# Nanobody swaps against elongation factor 1-beta

The target was elongation factor 1-beta from the TACK group of archaea. All structures and binding outcomes here were computed, not measured.

Target sequence: MAENALLIEIIPDDPDVNLDEILKKIQDTLPADVTLKDYKVEPFVFGLNKLKIMLIIPEKEGLTTEIEETINSIPGISAEILSITRL

Starting nanobody: QVQLVESGGGLVQAGGSLRLSCAASGSLYSISLMGWYRQAPGKERELVAAISRKGLSYYADSVKGRFTISRDNAKNTVYLQMNSLKPEDTAVYYCNFEVYDERNFLKDPYHYWGKGTPVTVSS

Predicted starting complex, target first:
Amino acid sequence: MAENALLIEIIPDDPDVNLDEILKKIQDTLPADVTLKDYKVEPFVFGLNKLKIMLIIPEKEGLTTEIEETINSIPGISAEILSITRL
Amino acid sequence: QVQLVESGGGLVQAGGSLRLSCAASGSLYSISLMGWYRQAPGKERELVAAISRKGLSYYADSVKGRFTISRDNAKNTVYLQMNSLKPEDTAVYYCNFEVYDERNFLKDPYHYWGKGTPVTVSS
């Protein structure tokens, strides 16, 4: 079964956004065939932090777009896919 | 061997404008954040503006409304439009590209730096 690794950066709108709560929301919202492999919170710019996540997903038409839209629907953050790598 | 090359600096009177550009001289992949930093004599290097791959821009309070960052991902180039320049904007301006490691996505990104382009704003 072909799988892809997605690296996603999630940047909060302001420093008061709780990235731990965002991570939980993401896990609750993602489709069942998407696995959160790992994550990291690291400093960003101007006092913000960012959340980086790695997802393992099946090769499936439209899934990447669905994931990006689902995460971006969460209030208070913006998400961007940095990398899609076939495993 | 990738080098970042800035251009567009120079001497300008207060109230004037300059446009900086910065491009990679070789092939560079996986660029996430592009940014402009500046360093005035005797001061620490400070972030002026940054722009994400998707185009989200961030500015230091001291330059908001006067400076505009933009990027061209096809050319691996970042720009800084500096308007309404003040003497306190005088500094050497450096571009910085953050490059993530595709094989180890969660590691801290690599940073590539330009050699700097001097900007002098006279009163």

Numbering runs sequentially along each chain, without an antibody scheme. Residues belong to the nanobody unless marked as the target's.

The nanobody lay across the target's strands. Y58 in CDR2 rested on target F44, V45, F46 and L48, a hydrophobic patch also reached by L33, L47 and A60. S32, R53 and Y100 gathered around target L82, while K54 met target E80. In CDR3, F105 touched target L7, and E98 and D108 formed salt bridges with target K50 and K40, respectively.

## Round 1: Y58A, F105Y, D108Q

With Y58A, F105Y and D108Q, the nanobody was predicted to bind far worse. No reliable pose emerged, so contacts could not be compared. Stripping the Y58 ring from the target's hydrophobic patch was a plausible but unisolated cause. The starting sequence remained the working design.

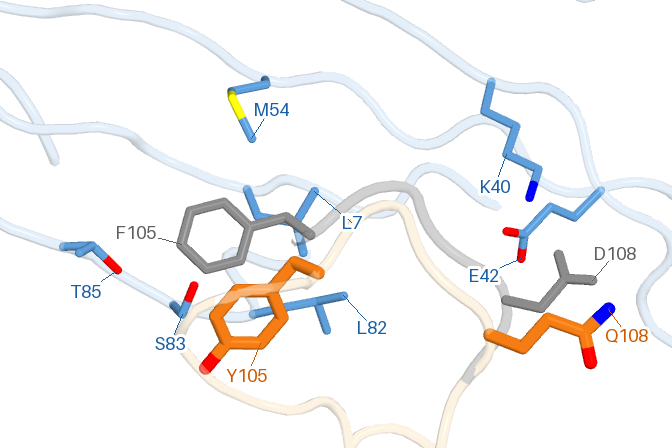
F105Y and D108Q near target L7, K40 and E42, with old side chains gray, new ones orange and target residues blue. Dashes in these pictures mark polar contacts in a single prediction; the discussion ignores those that don't recur across predictions.

## Round 2: S32W

Our calculations indicated that S32W disfavored complex formation. Tryptophan kept serine's contact with target L82 and reached target K52, but R53 and Y100 both lost hydrogen bonds to the target L82 backbone. The bulky ring probably displaced its neighbors, and it was dropped.

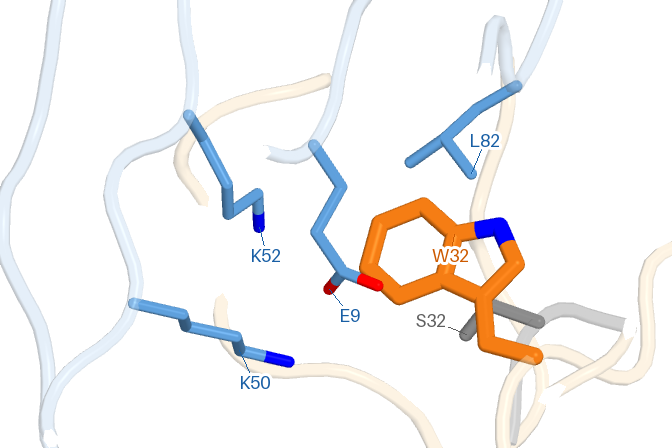
S32W beside target E9, K50, K52 and L82.

## Round 3: Y100F

Given Y100F, the variant was expected to bind better than the working design. Removing the hydroxyl cost a hydrogen bond to the target L82 backbone, while the ring stayed against target L82 and S83. Perhaps that bond had not repaid the cost of taking the hydroxyl out of water. F100 was carried forward.

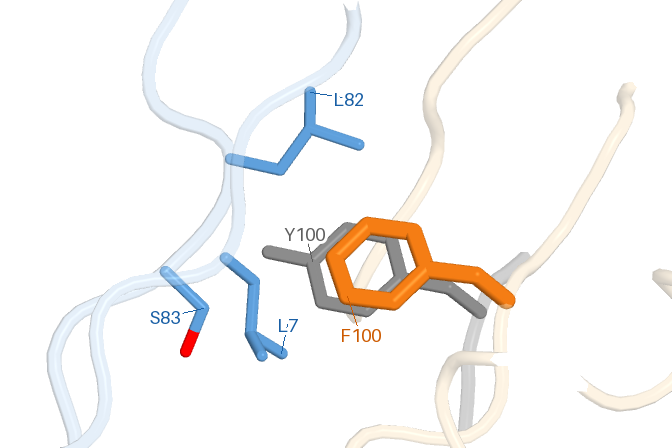
Y100F against target L7, L82 and S83.

## Round 4: E98W, F100L

As a result of E98W and F100L, much predicted affinity was lost. W98 traded the salt bridge to target K50 for contact with target F44 and V45. L100 still reached target L82 but not S83. The added hydrophobic contact apparently could not cover these losses, and neither swap was kept.

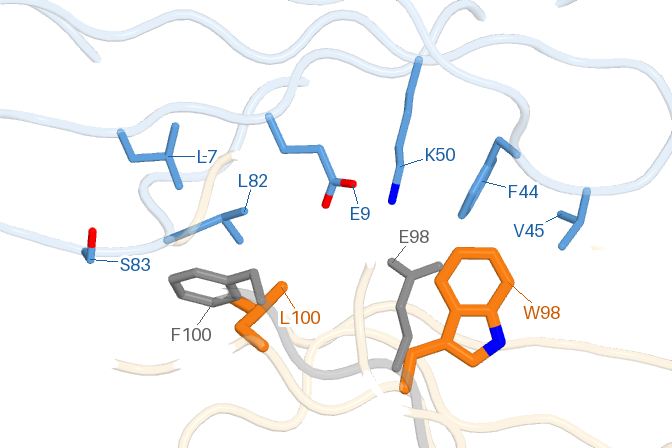
E98W and F100L among target F44, V45, K50 and L82.

## Round 5: L33W, S52D, F100Q

With L33W, S52D and F100Q, computed affinity decreased sharply. W33 extended leucine's contact from target F44 to V45, but Q100 left target L82 and S83 to hydrogen-bond with target K52. D52 made little contact and put a negative charge where serine had grazed target E80. Lost ring contact and repulsion may both have mattered. All three were discarded.

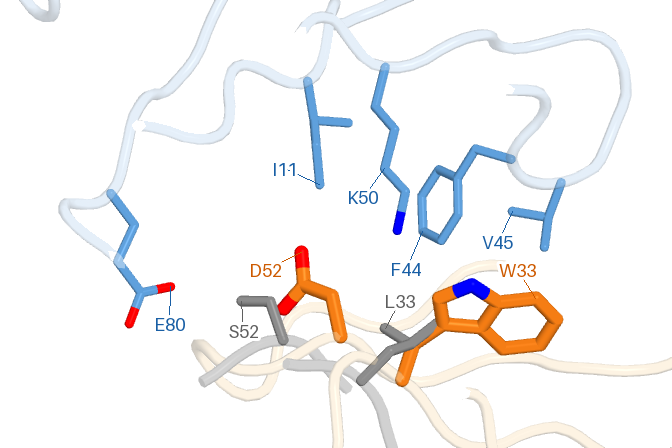
L33W and S52D near target I11, F44, V45 and E80.

## Round 6: A50V, F105V, D108S

Once A50V, F105V and D108S were made, modelled binding was far worse. V50 reached target F44 and V45, where alanine had made little contact. V105 held target L7 but gave up the ring's packing on target I8, K52 and L82, and S108 reduced the target K40 salt bridge to a hydrogen bond. Blame could not be apportioned, and the working design stood.

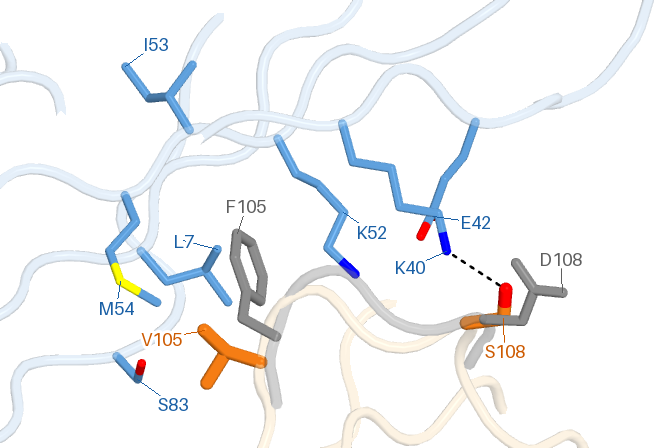
F105V and D108S beside target L7, K40 and K52.

## Round 7: L33V, F105Q

The calculations indicated that L33V with F105Q disfavored the complex. Position 33 stayed on target F44. Q105 hydrogen-bonded to target S83 and T85 but lost the ring's packing on target I8, K52 and L82. Polar bonds must compete with water, so they may have been poor compensation. The pair was set aside.

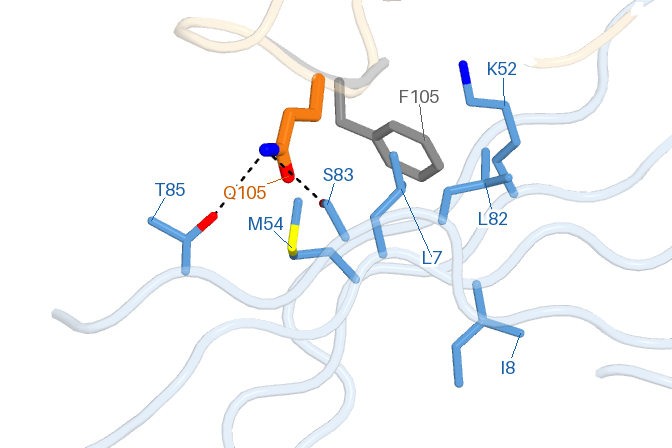
F105Q among target L7, K52, S83 and T85.

## Round 8: K54G, R103Y, F105V

Given K54G, R103Y and F105V, the variant was expected to surpass the working design in binding. G54 surrendered a salt bridge to target E68 but kept its backbone hydrogen bond to target E80. Y103 settled on target T85, whereas arginine had no stable partner. V105 left target I8 and L82, kept L7 and K52, and added D38, Y39 and M54.

All three were carried forward. F105V had also appeared in round 6, with fewer contacts, so its fit seemed to depend on the accompanying swaps.

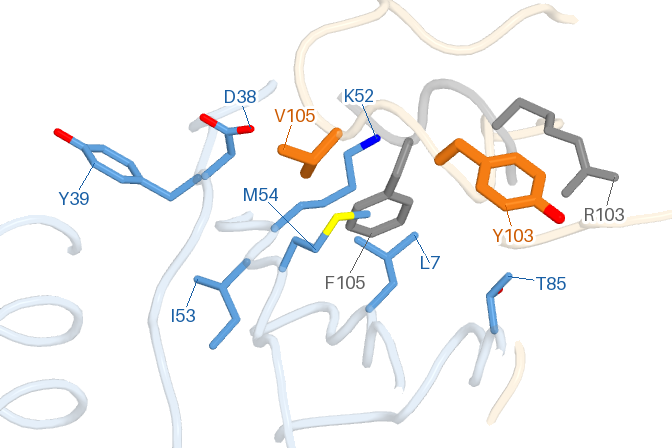
F105V and R103Y near target L7, D38, Y39, M54 and T85.

## Round 9: L33T, R53L

As a result of L33T and R53L, predicted affinity was gained. Position 33 still touched target F44, position 53 still touched target L82, and A50 now met target V45. Leucine may have suited its nonpolar partner better than arginine, and the smaller threonine may have allowed a closer approach. Both joined the working design.

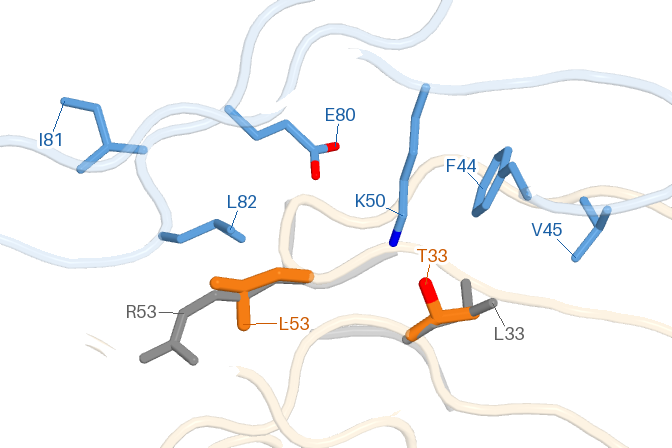
R53L and L33T beside target F44, V45, E80 and L82.

## Round 10: S52R, V105N

After S52R and V105N, computed affinity decreased. R52 replaced serine's hydrogen bond to target E80 with salt bridges to target E9 and E80, among other new contacts. N105 lost target D38 and Y39, and Y103 left target T85. The cost of burying polar groups may have outweighed the new pairings. Neither swap was retained.

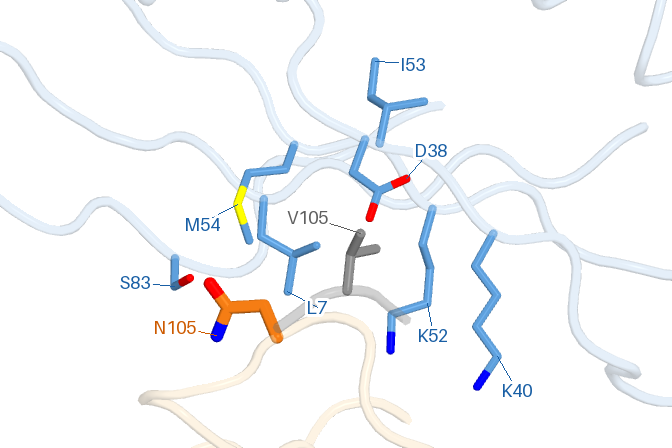
V105N among target L7, D38, K52 and M54.

## Round 11: L53Y, G54K, F100W

With L53Y, G54K and F100W, the nanobody was predicted to bind worse. Y53 and K54 both leaned on target E80, which lost its hydrogen bond from S52. W100 left target S83 and spread toward target E9, K50 and K52, while V105 came off target L7. The larger side chains seemed to disturb the existing fit and were dropped.

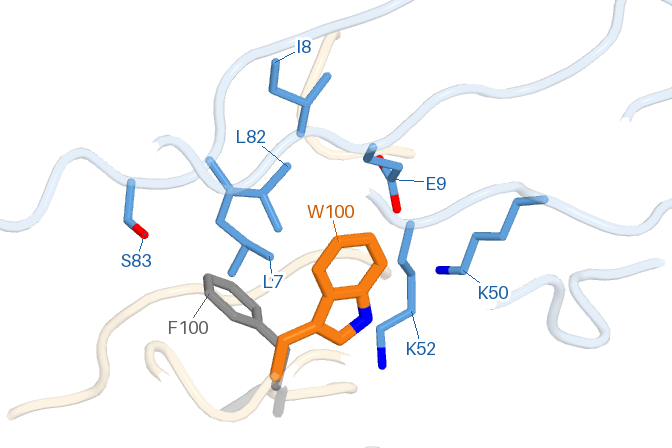
F100W against target L7, E9, K50, K52 and L82.

## Round 12: D108Q

Our calculations indicated that D108Q was roughly neutral toward complex formation. The salt bridge to target K40 disappeared and glutamine only brushed that lysine, suggesting that the bridge contributed little overall. D108 stayed.

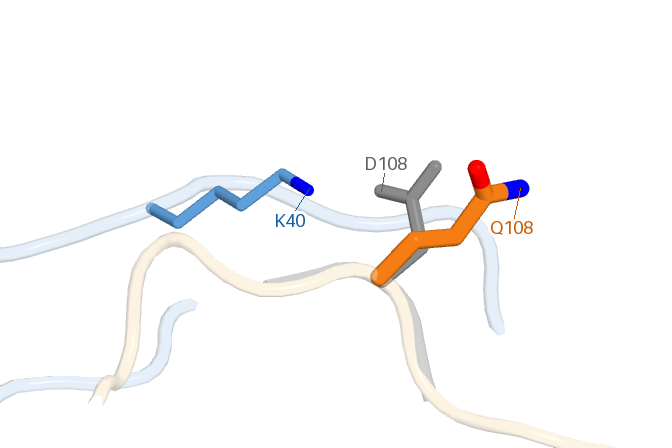
D108Q next to target K40.

## Round 13: S32D, L56R, E102P

Given S32D, L56R and E102P, the variant was expected to fall short of the working design in binding. From previously marginal positions, D32 and R56 formed salt bridges with target K50 and D13, respectively. However, D32 also sat near the acidic target E9 and E80, and P102 largely lost contact with target S83. Repulsion or a constrained loop could have been responsible. None was kept.

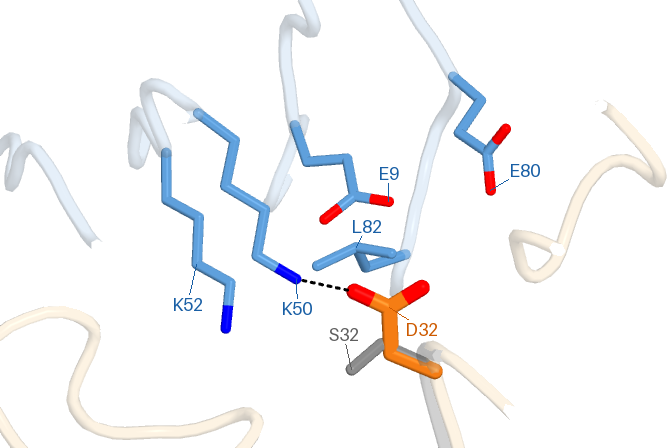
S32D near target E9, K50, E80 and L82.

## Round 14: E102N

As a result of E102N, predicted affinity was essentially neither gained nor lost. Asparagine hydrogen-bonded to target S83, where glutamate had simply rested against it. The exchange appeared even, and E102 remained.

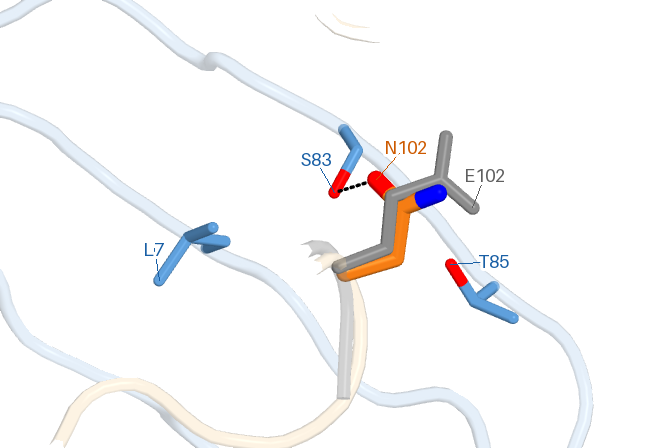
E102N beside target L7, S83 and T85.

## Round 15: S52F, E102I, V105L

With S52F, E102I and V105L, modelled affinity fell steeply. The original residues had touched target E80, target S83 and the surface around target L7, respectively. The variant could not be placed reliably, so contacts offered no explanation. The working design was unchanged.

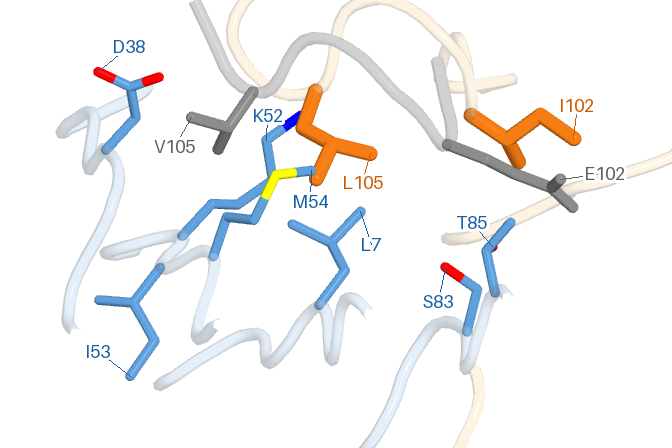
V105L and E102I laid onto the earlier design's pose, near target L7, K52, M54 and S83.

## Round 16: E98G

Once E98G was made, the nanobody was predicted to bind far worse. Glutamate had paired with target K50 despite lying near target E9 and E42. Glycine made no lasting contact, and P109 lost target E42. The salt bridge probably outweighed the nearby repulsion, although glycine may also have loosened CDR3. E98 was retained.

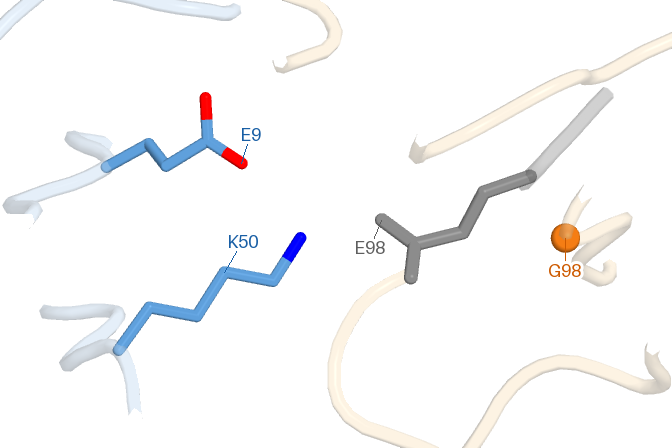
E98G near target E9 and K50.

## Round 17: S52M

The calculations indicated that S52M disfavored the complex. Methionine lay against target I11, F44 and E80, but serine's hydrogen bond to target E80 vanished and A50 left target V45. This site seemed to prefer a small hydrogen-bond donor to hydrophobic bulk. S52 stayed.

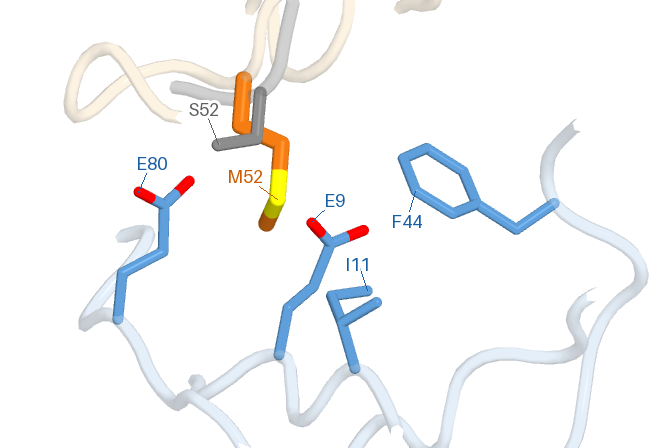
S52M among target E9, I11, F44 and E80.

## Round 18: L56Y, Y103D

Given L56Y and Y103D, binding was expected to fall below that of the working design. Y56 settled on target S78, which leucine had only skimmed, but S52 and G54 lost their hydrogen bonds to target E80. D103 scarcely reached the tyrosine's former partner, target T85. Either loss could have mattered, and both swaps were discarded.

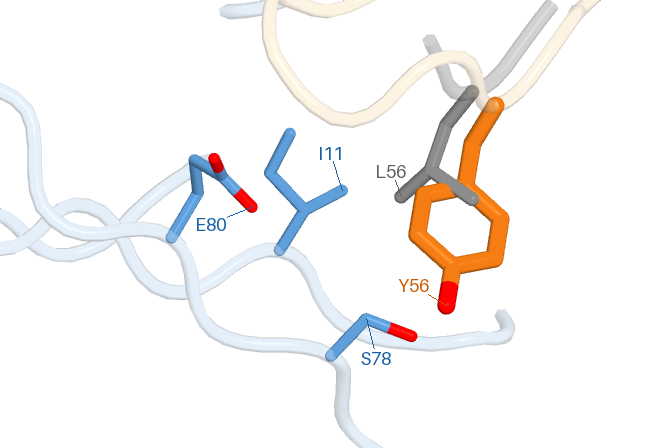
L56Y beside target I11, S78 and E80.

## Round 19: S52N, G54K, L106H

As a result of S52N, G54K and L106H, computed affinity was lost. K54 restored the salt bridge to target E68, and H106 added a hydrogen bond to target D38 while keeping leucine's contacts. However, N52 lacked serine's bond to target E80, and V105 slipped off target L7 and K52. Those losses apparently dominated, and the swaps were not kept.

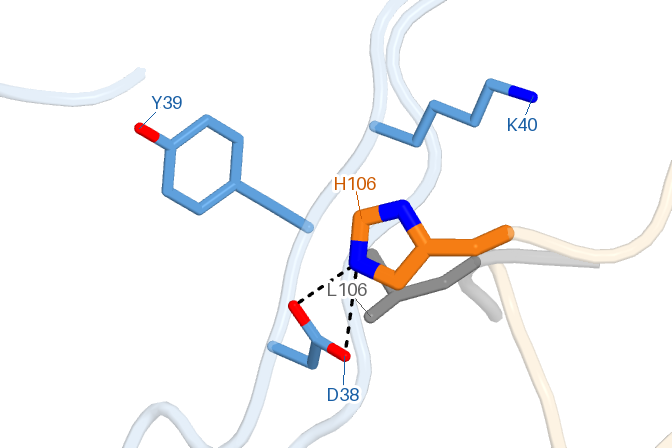
L106H next to target D38, Y39 and K40.

## The final design

The best design came from round 9 and carried L33T, R53L, K54G, Y100F, R103Y and F105V. It was predicted to bind far better than the start, with a confidently modelled interface.

Final sequence: QVQLVESGGGLVQAGGSLRLSCAASGSLYSISTMGWYRQAPGKERELVAAISLGGLSYYADSVKGRFTISRDNAKNTVYLQMNSLKPEDTAVYYCNFEVFDEYNVLKDPYHYWGKGTPVTVSS

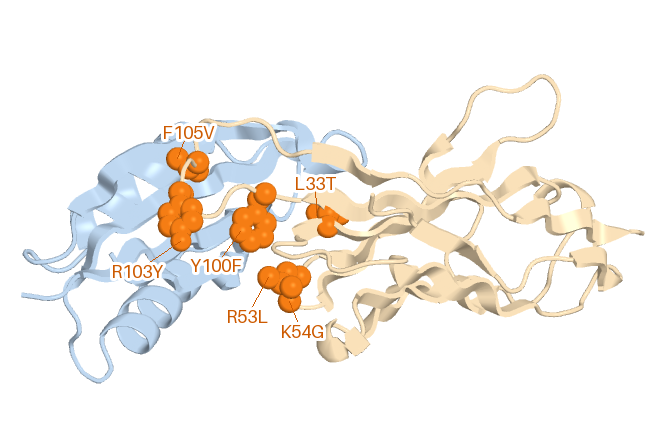
The final complex, with the target pale blue, the nanobody pale orange and side chains that differ from the start as orange spheres.

## What this target wants from a binder

The predictions favored covering two hydrophobic areas. Target F44, V45 and F46 were met by Y58, T33, L47, A50 and A60, while target L7, M54 and L82 were met by L53, F100 and V105. Phenylalanine at 100 was the only gain isolated by a single swap. Threonine at 33, leucine at 53, glycine at 54, valine at 105 and tyrosine at 103, on target T85, were supported only in combinations.

Among polar contacts, the predictions favored glutamate at 98 facing target K50, and a small serine at 52 bonding to target E80 alongside the G54 backbone. Positions 102 and 108 each tolerated a neutral amide.

The calculations argued against removing E98, enlarging S52 or placing tryptophan at 32. Less directly, they discouraged losing the Y58 ring or adding acids near target E9 and E80. Extra contacts often accompanied weaker predicted binding when established ones were displaced.